Designing a minibinder for flagellar protein FliJ

The target is the flagellar protein FliJ from Gammaproteobacteria.

Target sequence: MEDIKEMRSLVEKAKREEVKAFNEMTSDEETAREQQMQLDTCITYREECLSGMKNAGQSGLSVVQVRECQLLVKYLDSVVETRQYKADISNDSFEKSEKAWKKKNEHYINLKEQLKQREIEERERRENQMVGGEDSTSAAAEKKKAFNK

Starting minibinder: MDDREIDEEALEAALDEAEEEVDEPDDDPEARDLRRFFRWMIRRLRKALVLYLSMNLSSDEFVEFLEQMARLVESLRATIRRLRRALRRRRR

Modelled complex:
């Protein structure tokens, strides 16, 4: 009875920790999604600029035009590189929080199964003791009614 | 915070000045090609500014972005002025 109460408390604590880890994981996942969208936008814009440079260059570019295109490309590469780094960091954070959540979830499931087995064993022990008499069947019935309300 | 607003406004003003320098009339076909190209570049830089202002950048990222773009805009303006001077000399 007292070990079952302790196990229920451990299960409740493990559930709260699982929920907290899940919320952290979903927050990290949304951040990673946002950073990926910003990266994709910058990549698309860079590709549009590169296409425009190729179109302008179909009849040949002067030395001046080549130089200015190179400067623009260098700038766009720097922007994409920065956004790639931010996306990588956010993906790493999500992966770490996902692993942390999985560990918390496995721990919760294991404790929940252990509690379930202990409750089955205690019920069977009480049923064997009740072969001889009149113990406390009404207490079990009252707890069941309280849950159903 | 005020410094960021001043930097953005200064950059937009520099782009406006670059566009005015490009838009000066010239009937030379080579000048027309160059004007079209530089106008395209200025429009790309304006789009980049608008796009990145819509992103939630940190203060350090924003300052670095503005500094890089300012250097590119100044290089572009210097190039435009040099080419216009060279084309005026050749028309003599």
């Amino acid at each position: 009875m007292e070990d079952i109460k302790e196990m229920r408390s451990l299960v409740e604590k493990a559930k709260r920790e699982e929920v907290k880890a899940f919320n952290e994981m979903t927050s990290d996942e949304e951040t990673a999604r946002e950073q990926q969208m910003q990266l994709d936008t910058c990549i698309t814009y860079r590709e549009e600029c590169l296409s425009g440079m190729k179109n302008a260059g179909q009849s040949g570019l002067s030395v001046v035009q080549v130089r200015e295109c190179q400067l623009l490309v260098k700038y766009l590469d720097s922007v994409v590189e920065t956004r790639q780094y931010k996306a990588d960091i956010s993906n790493d954070s999500f992966e770490k929080s996902e692993k942390a959540w999985k560990k918390k979830n496995e721990h919760y499931i294991n404790l929940k199964e252990q509690l379930k087995q202990r409750e089955i064993e205690e019920r069977e022990r009480r049923e064997n003791q009740m072969v001889g008499g009149e113990d406390s069947t009404s207490a079990a019935a009252e707890k069941k009614k309280a849950f159903n309300k | 915070m005020d410094d960021r607003e001043i930097d953005e406004e200064a950059l937009e003003a520099a782009l406006d000045e670059a566009e005015e320098e490009v838009d000066e009339p010239d009937d030379d076909p080579e000048a027309r090609d160059l004007r079209r190209f530089f106008r395209w570049m200025i429009r790309r830089l304006r789009k980049a500014l608008v796009l990145y202002l819509s992103m939630n950048l940190s203060s350090d990222e924003f300052v670095e972005f503005l500094e890089q773009m300012a250097r590119l805009v100044e290089s572009l303006r210097a190039t435009i002025r040099r080419l216009r001077r060279a084309l005026r000399r050749r028309r003599r």

All structures and binding effects here are model predictions, so experiments might show something different.

What does R44A do to the starting design, our first reference? R44, in the binder's second helix, rests against target C49 and makes a backbone hydrogen bond to target Y45.

Prediction: Computed binding stays about level, and the reference is kept. Alanine preserves the hydrogen bond, which needs no particular side chain, but loses C49. Contacts also shift elsewhere, with binder A48 moving from target Y45 to Y75, so gains may offset losses.

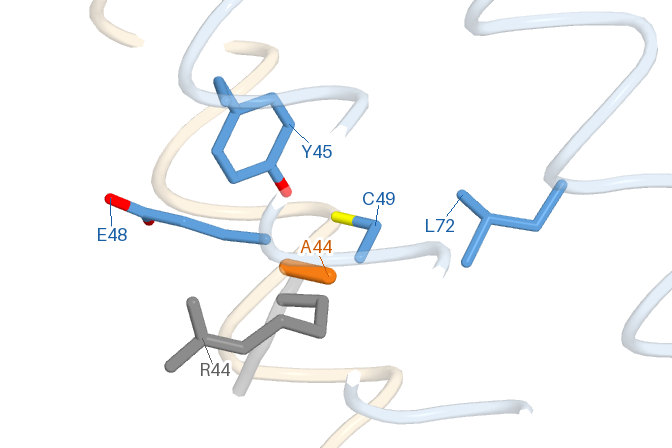
R44A is shown with the old side chain in gray, the new one in orange, and target Y45, E48, C49 and L72 in blue. Dashes in these pictures mark polar contacts in a single prediction; the text goes by what most predictions agree on, which may be fewer bonds.

Binder K47, a turn further along, lies against target Y45 and forms a salt bridge with target E48. How does K47G fare?

Prediction: This candidate is predicted to bind about as well as the reference and is not adopted. Glycine only grazes Y45 and cannot form the salt bridge, which suggests that this charge pair adds little.

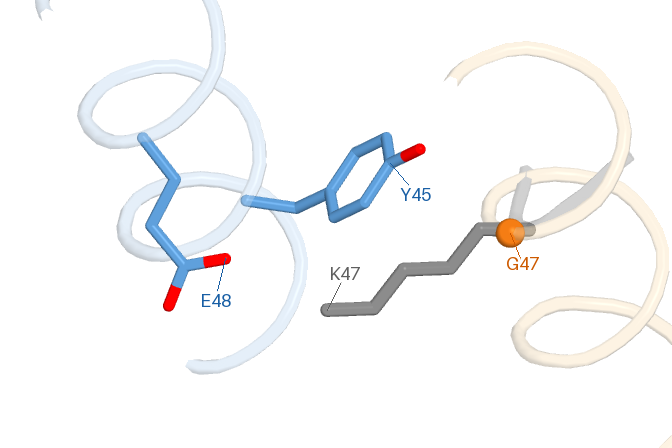
K47G is shown beside target Y45 and E48.

In the binder's third helix, Q68 touches target Y75 and hydrogen bonds to target S78. What follows from Q68F?

Prediction: The candidate is expected to be a weaker binder, so Q68 stays. The model gives no reliable complex from which to read new contacts. Phenylalanine cannot replace glutamine's hydrogen bond, which is one possible cause.

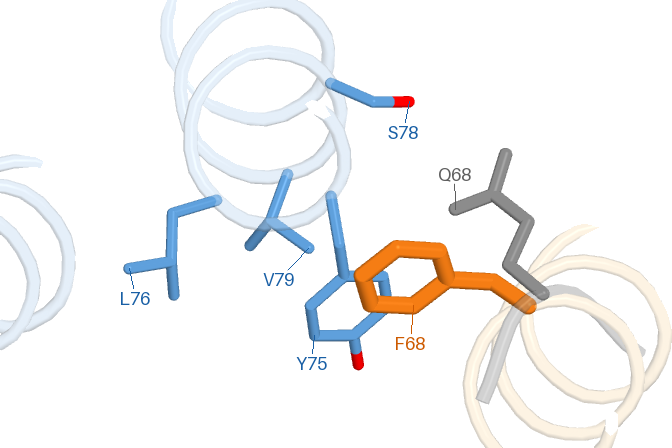
Q68F is laid onto the reference pose near target Y75, L76, S78 and V79.

Binder F37, in the second helix, sits against target Q65, E68 and C69. What happens with F37I?

Prediction: Computed binding goes down, and the substitution is dropped. The binder's placement is uncertain. Isoleucine is hydrophobic too, but its smaller, branched shape may be a poor substitute for a flat ring.

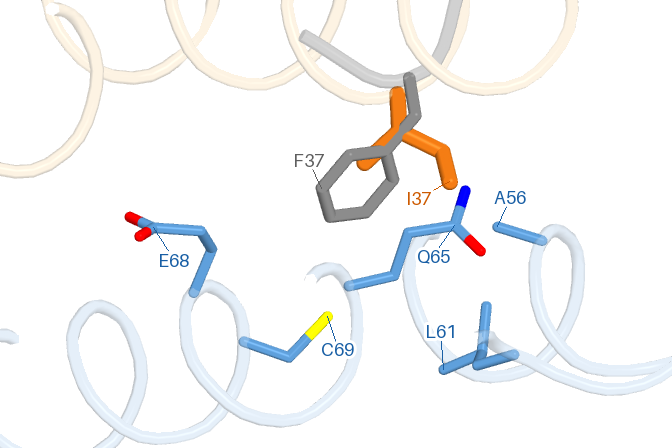
F37I is laid onto the reference pose among target A56, L61, Q65, E68 and C69.

And what of F37L, which offers leucine in place of the ring that meets target Q65, E68 and C69?

Prediction: It is predicted to bind worse, and F37 remains. No dependable arrangement emerges. Leucine suits helices better than isoleucine does, so their shared result may reflect fit against the target more than helix stability.

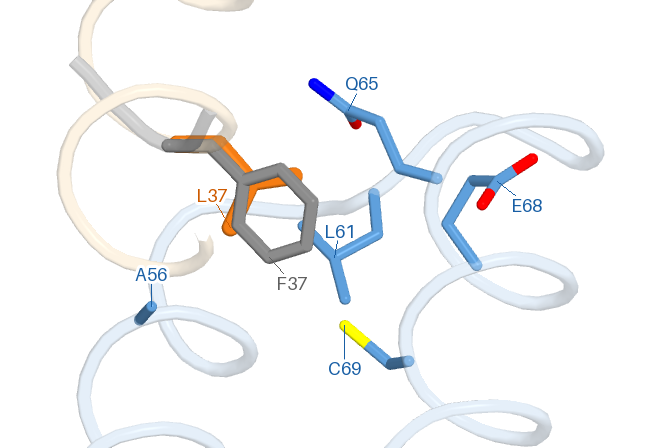
F37L appears with target A56, L61, Q65, E68 and C69.

Near the end of the second helix, binder Y52 contacts target Y75 and V79. What comes of removing its hydroxyl with Y52F?

Prediction: This substitution is expected to enhance affinity greatly, and the candidate becomes the reference. F52 keeps V79 and meets target C42 in place of Y75, while binder L72 loses touch with target L72. The ring probably occupies a nonpolar patch, where burying a hydroxyl without a partner is costly.

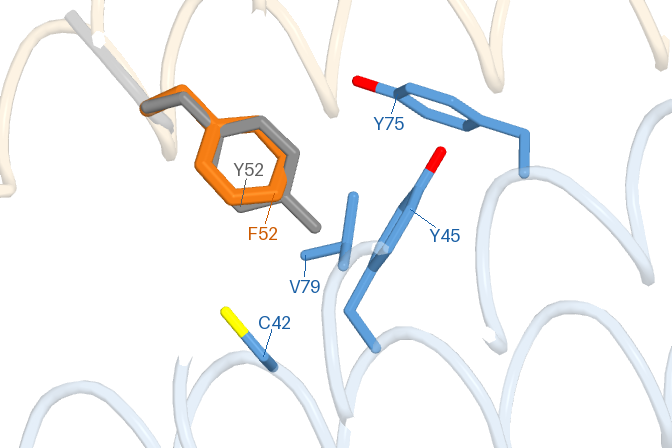
Y52F is shown among target C42, Y45, Y75 and V79.

With F52 in place, how does F37T fare, putting a small polar residue where the binder's ring touches target Q65, E68 and C69?

Prediction: By the model, this candidate is far less likely to bind, and it is set aside. Its contacts cannot be assigned with confidence. Threonine is short and favors helices poorly, so it may fail to reach the target while also unsettling the binder.

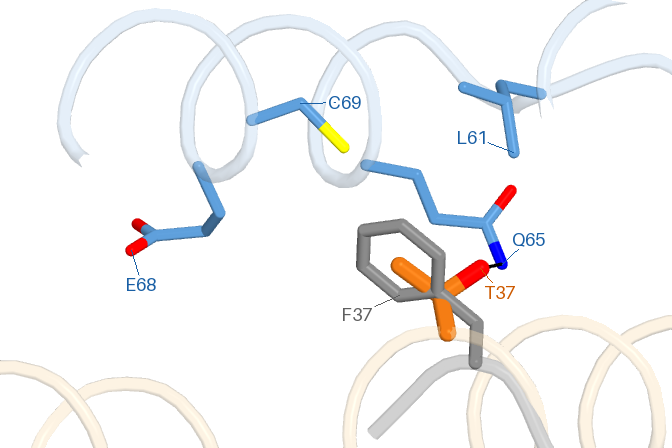
F37T is drawn with target L61, Q65, E68 and C69.

F37Q replaces the same ring, beside target Q65, E68 and C69, with a longer polar side chain. What is the effect?

Prediction: Expected affinity is about unchanged, and the reference stands. Q37 hydrogen bonds to the backbone of target L61 and touches target S62 and Q65. Binder W40 shifts from target C49 and M53 to Q65 and C69. These new interactions may compensate for the missing ring.

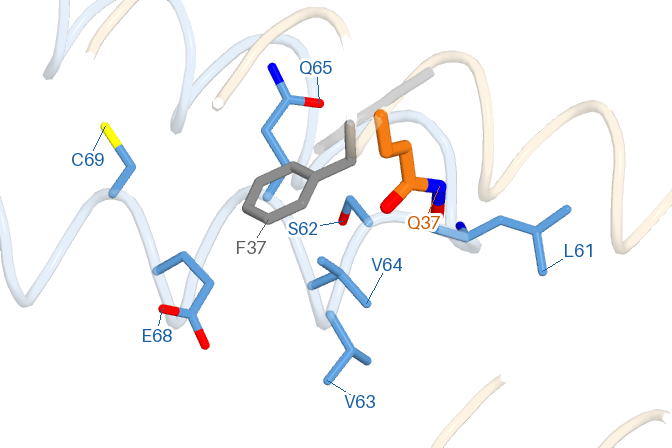
F37Q is shown with target L61, S62, Q65, E68 and C69.

Binder T79, in the third helix, both touches target E68 and hydrogen bonds to it. What does T79F bring?

Prediction: Computed binding falls sharply, so T79 is retained. The model cannot place this candidate reliably. A plausible reason is that a bulky nonpolar ring crowds the charged glutamate and offers it no hydrogen bond.

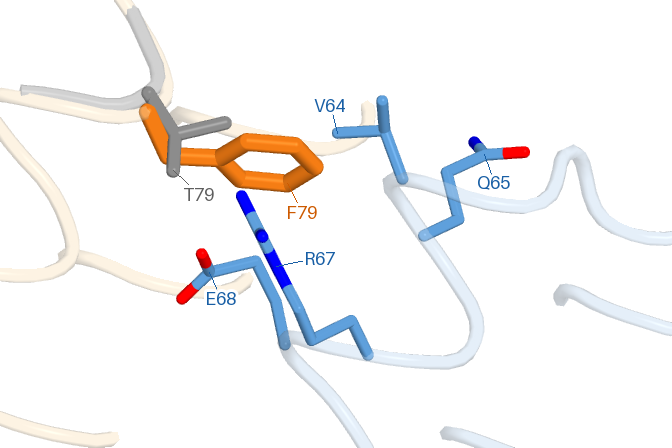
T79F is laid onto the reference pose beside target V64, Q65, R67 and E68.

In the second helix, binder L51 leans on target Y45. How does L51Q compare?

Prediction: The candidate is expected to be a much weaker binder and is discarded. There is no trustworthy structure to inspect, but a polar amide probably covers the tyrosine ring less favorably than leucine does.

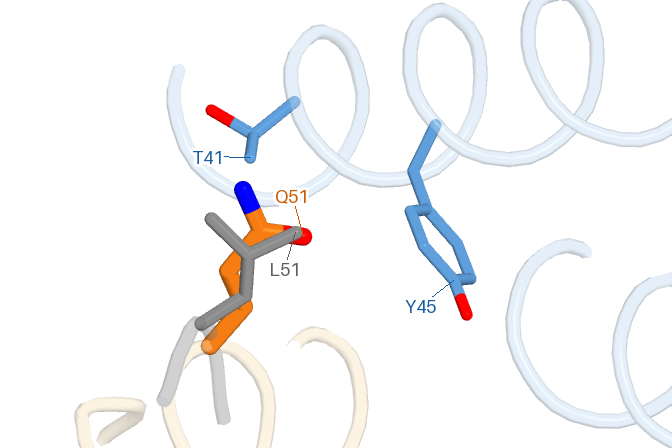
L51Q appears next to target T41 and Y45.

What if that leucine against target Y45 becomes aromatic instead, through L51F?

Prediction: This candidate is predicted to bind far worse, and L51 stays. F51 touches target T41 and no longer Y45. Together with L51Q, this suggests that the position needs leucine's shape as well as its nonpolar character.

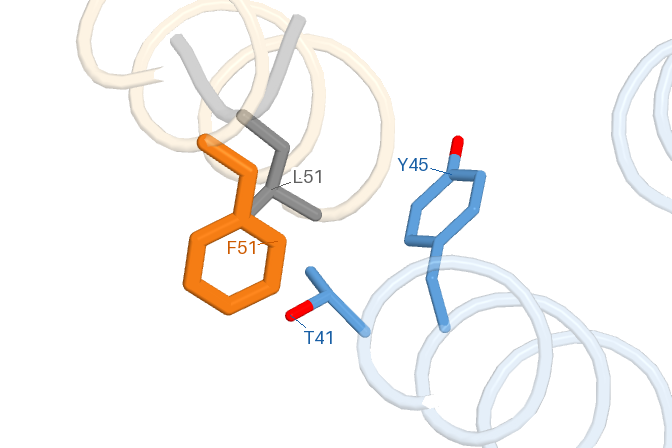
L51F is drawn beside target T41 and Y45.

Binder E61, early in the third helix, forms salt bridges with target R83 and K86. What does E61M do?

Prediction: It is expected to reduce affinity greatly and is not carried forward. The bound arrangement is uncertain. Methionine has no charge to pair with those basic residues, so an electrostatic anchor is probably lost.

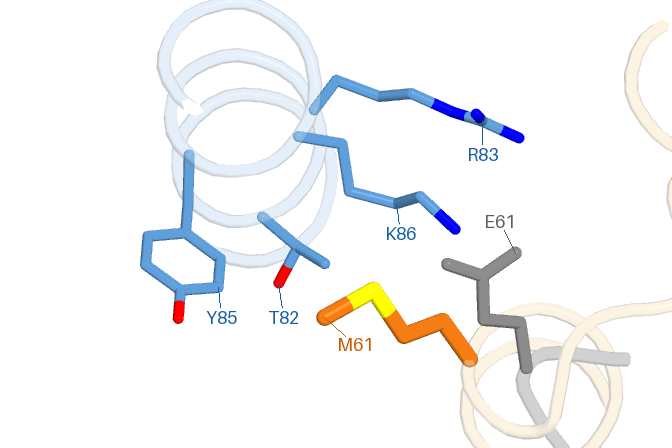
E61M is shown with target T82, R83, Y85 and K86.

Binder F38, in the second helix, only brushes target V64 and E68. What results from F38R?

Prediction: The model makes binding far less likely, and the reference is unchanged. No reliable complex emerges, and the faint original contacts do not explain the result. F38 may support the binder's own fold, where a charge would be hard to accommodate.

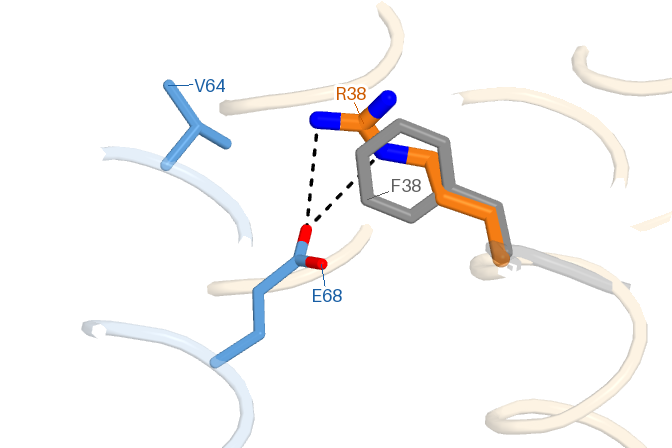
F38R appears near target V64 and E68.

How does F37W fare, enlarging the binder ring that lies against target Q65, E68 and C69?

Prediction: The candidate is expected to be a stronger binder and becomes the reference, carrying W37 alongside F52. Tryptophan meets the same target residues. Nearby, binder L72 regains target L72 as binder M41 loses it. A broader ring may cover this surface more fully, whereas the smaller replacements fall short unless, like glutamine, they find other interactions.

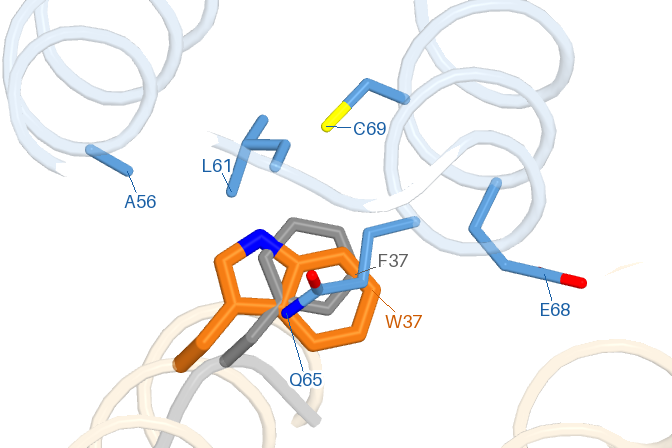
F37W is shown among target A56, L61, Q65, E68 and C69.

One turn from W37, binder M41 presses against target E68. What happens with M41A?

Prediction: Computed binding drops steeply, so M41 is kept. The model settles on no dependable placement. Trimming methionine to a methyl group may leave a gap at the interface or between the binder's helices.

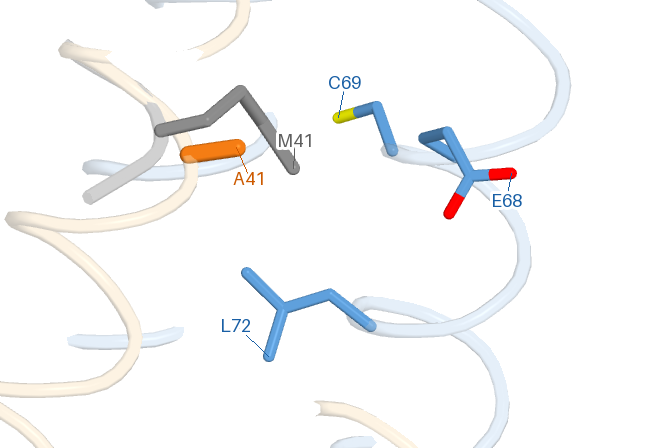
M41A is drawn with target E68, C69 and L72.

Binder S75, in the third helix, hydrogen bonds to target E68. What is the effect of S75R?

Prediction: This candidate is predicted to bind better and becomes the reference. R75 lies along target E68 and L71, although it comes near the like charge of target R67. Binder W37 shifts toward target G52 and M53, and binder L34 reaches target L61. The longer side chain's packing and these adjustments probably outweigh the repulsion.

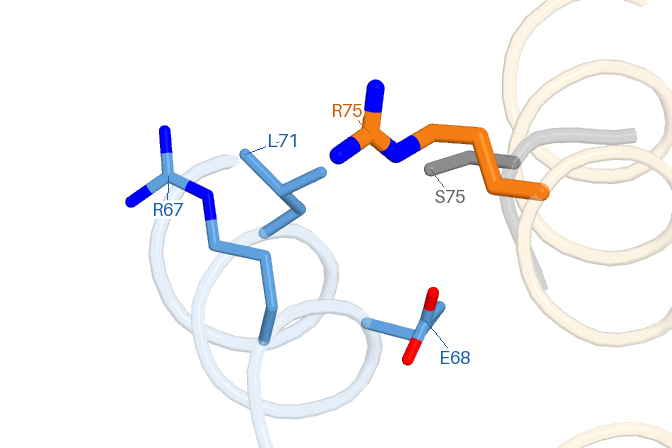
S75R appears beside target R67, E68 and L71.

The best design overall combines Y52F, F37W and S75R. It is predicted to bind far better than the starting design, and the model is confident in its interface.

Final sequence: MDDREIDEEALEAALDEAEEEVDEPDDDPEARDLRRWFRWMIRRLRKALVLFLSMNLSSDEFVEFLEQMARLVERLRATIRRLRRALRRRRR

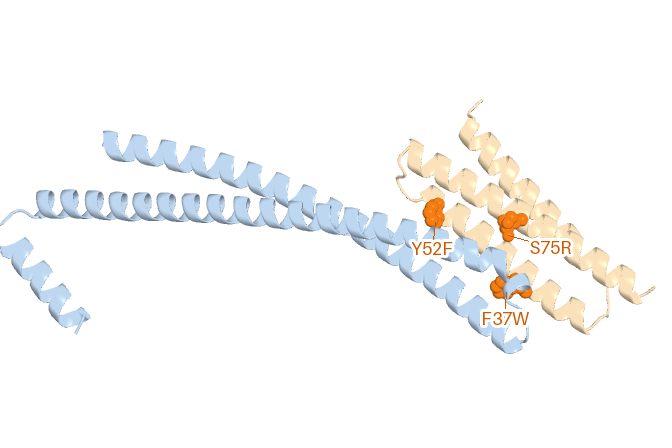
The whole final complex is shown with the target in pale blue, the binder in pale orange, and the substituted side chains W37, F52 and R75 as orange spheres.

Against FliJ, the predictions favor a binder that lays well-fitted nonpolar side chains along the target's helices. On the binder's second helix, position 37 does best with tryptophan, which in the final complex sits among target G52, M53, A56, L61, V66 and C69 and hydrogen bonds to the backbone of target Q65. Position 52 favors phenylalanine over tyrosine, ending up against target Y75, L76 and V79. Position 51 favors leucine against target Y45, and position 41 the length of methionine near target E68 and C69.

On the binder's third helix, the predictions favor polar partners: E61 for target R83 and K86, Q68 beside target Y75, T79 for a hydrogen bond to target E68, and the long R75 across target E68 and L71. Binder R44 and K47 each tolerate a small replacement, so a visible contact, even a salt bridge, need not be an important one. The predictions argue against isoleucine, leucine or threonine at binder position 37, phenylalanine at 51, 68 or 79, glutamine at 51, alanine at 41 and methionine at 61. They also disfavor arginine in place of binder F38, however little of the target that ring appears to touch.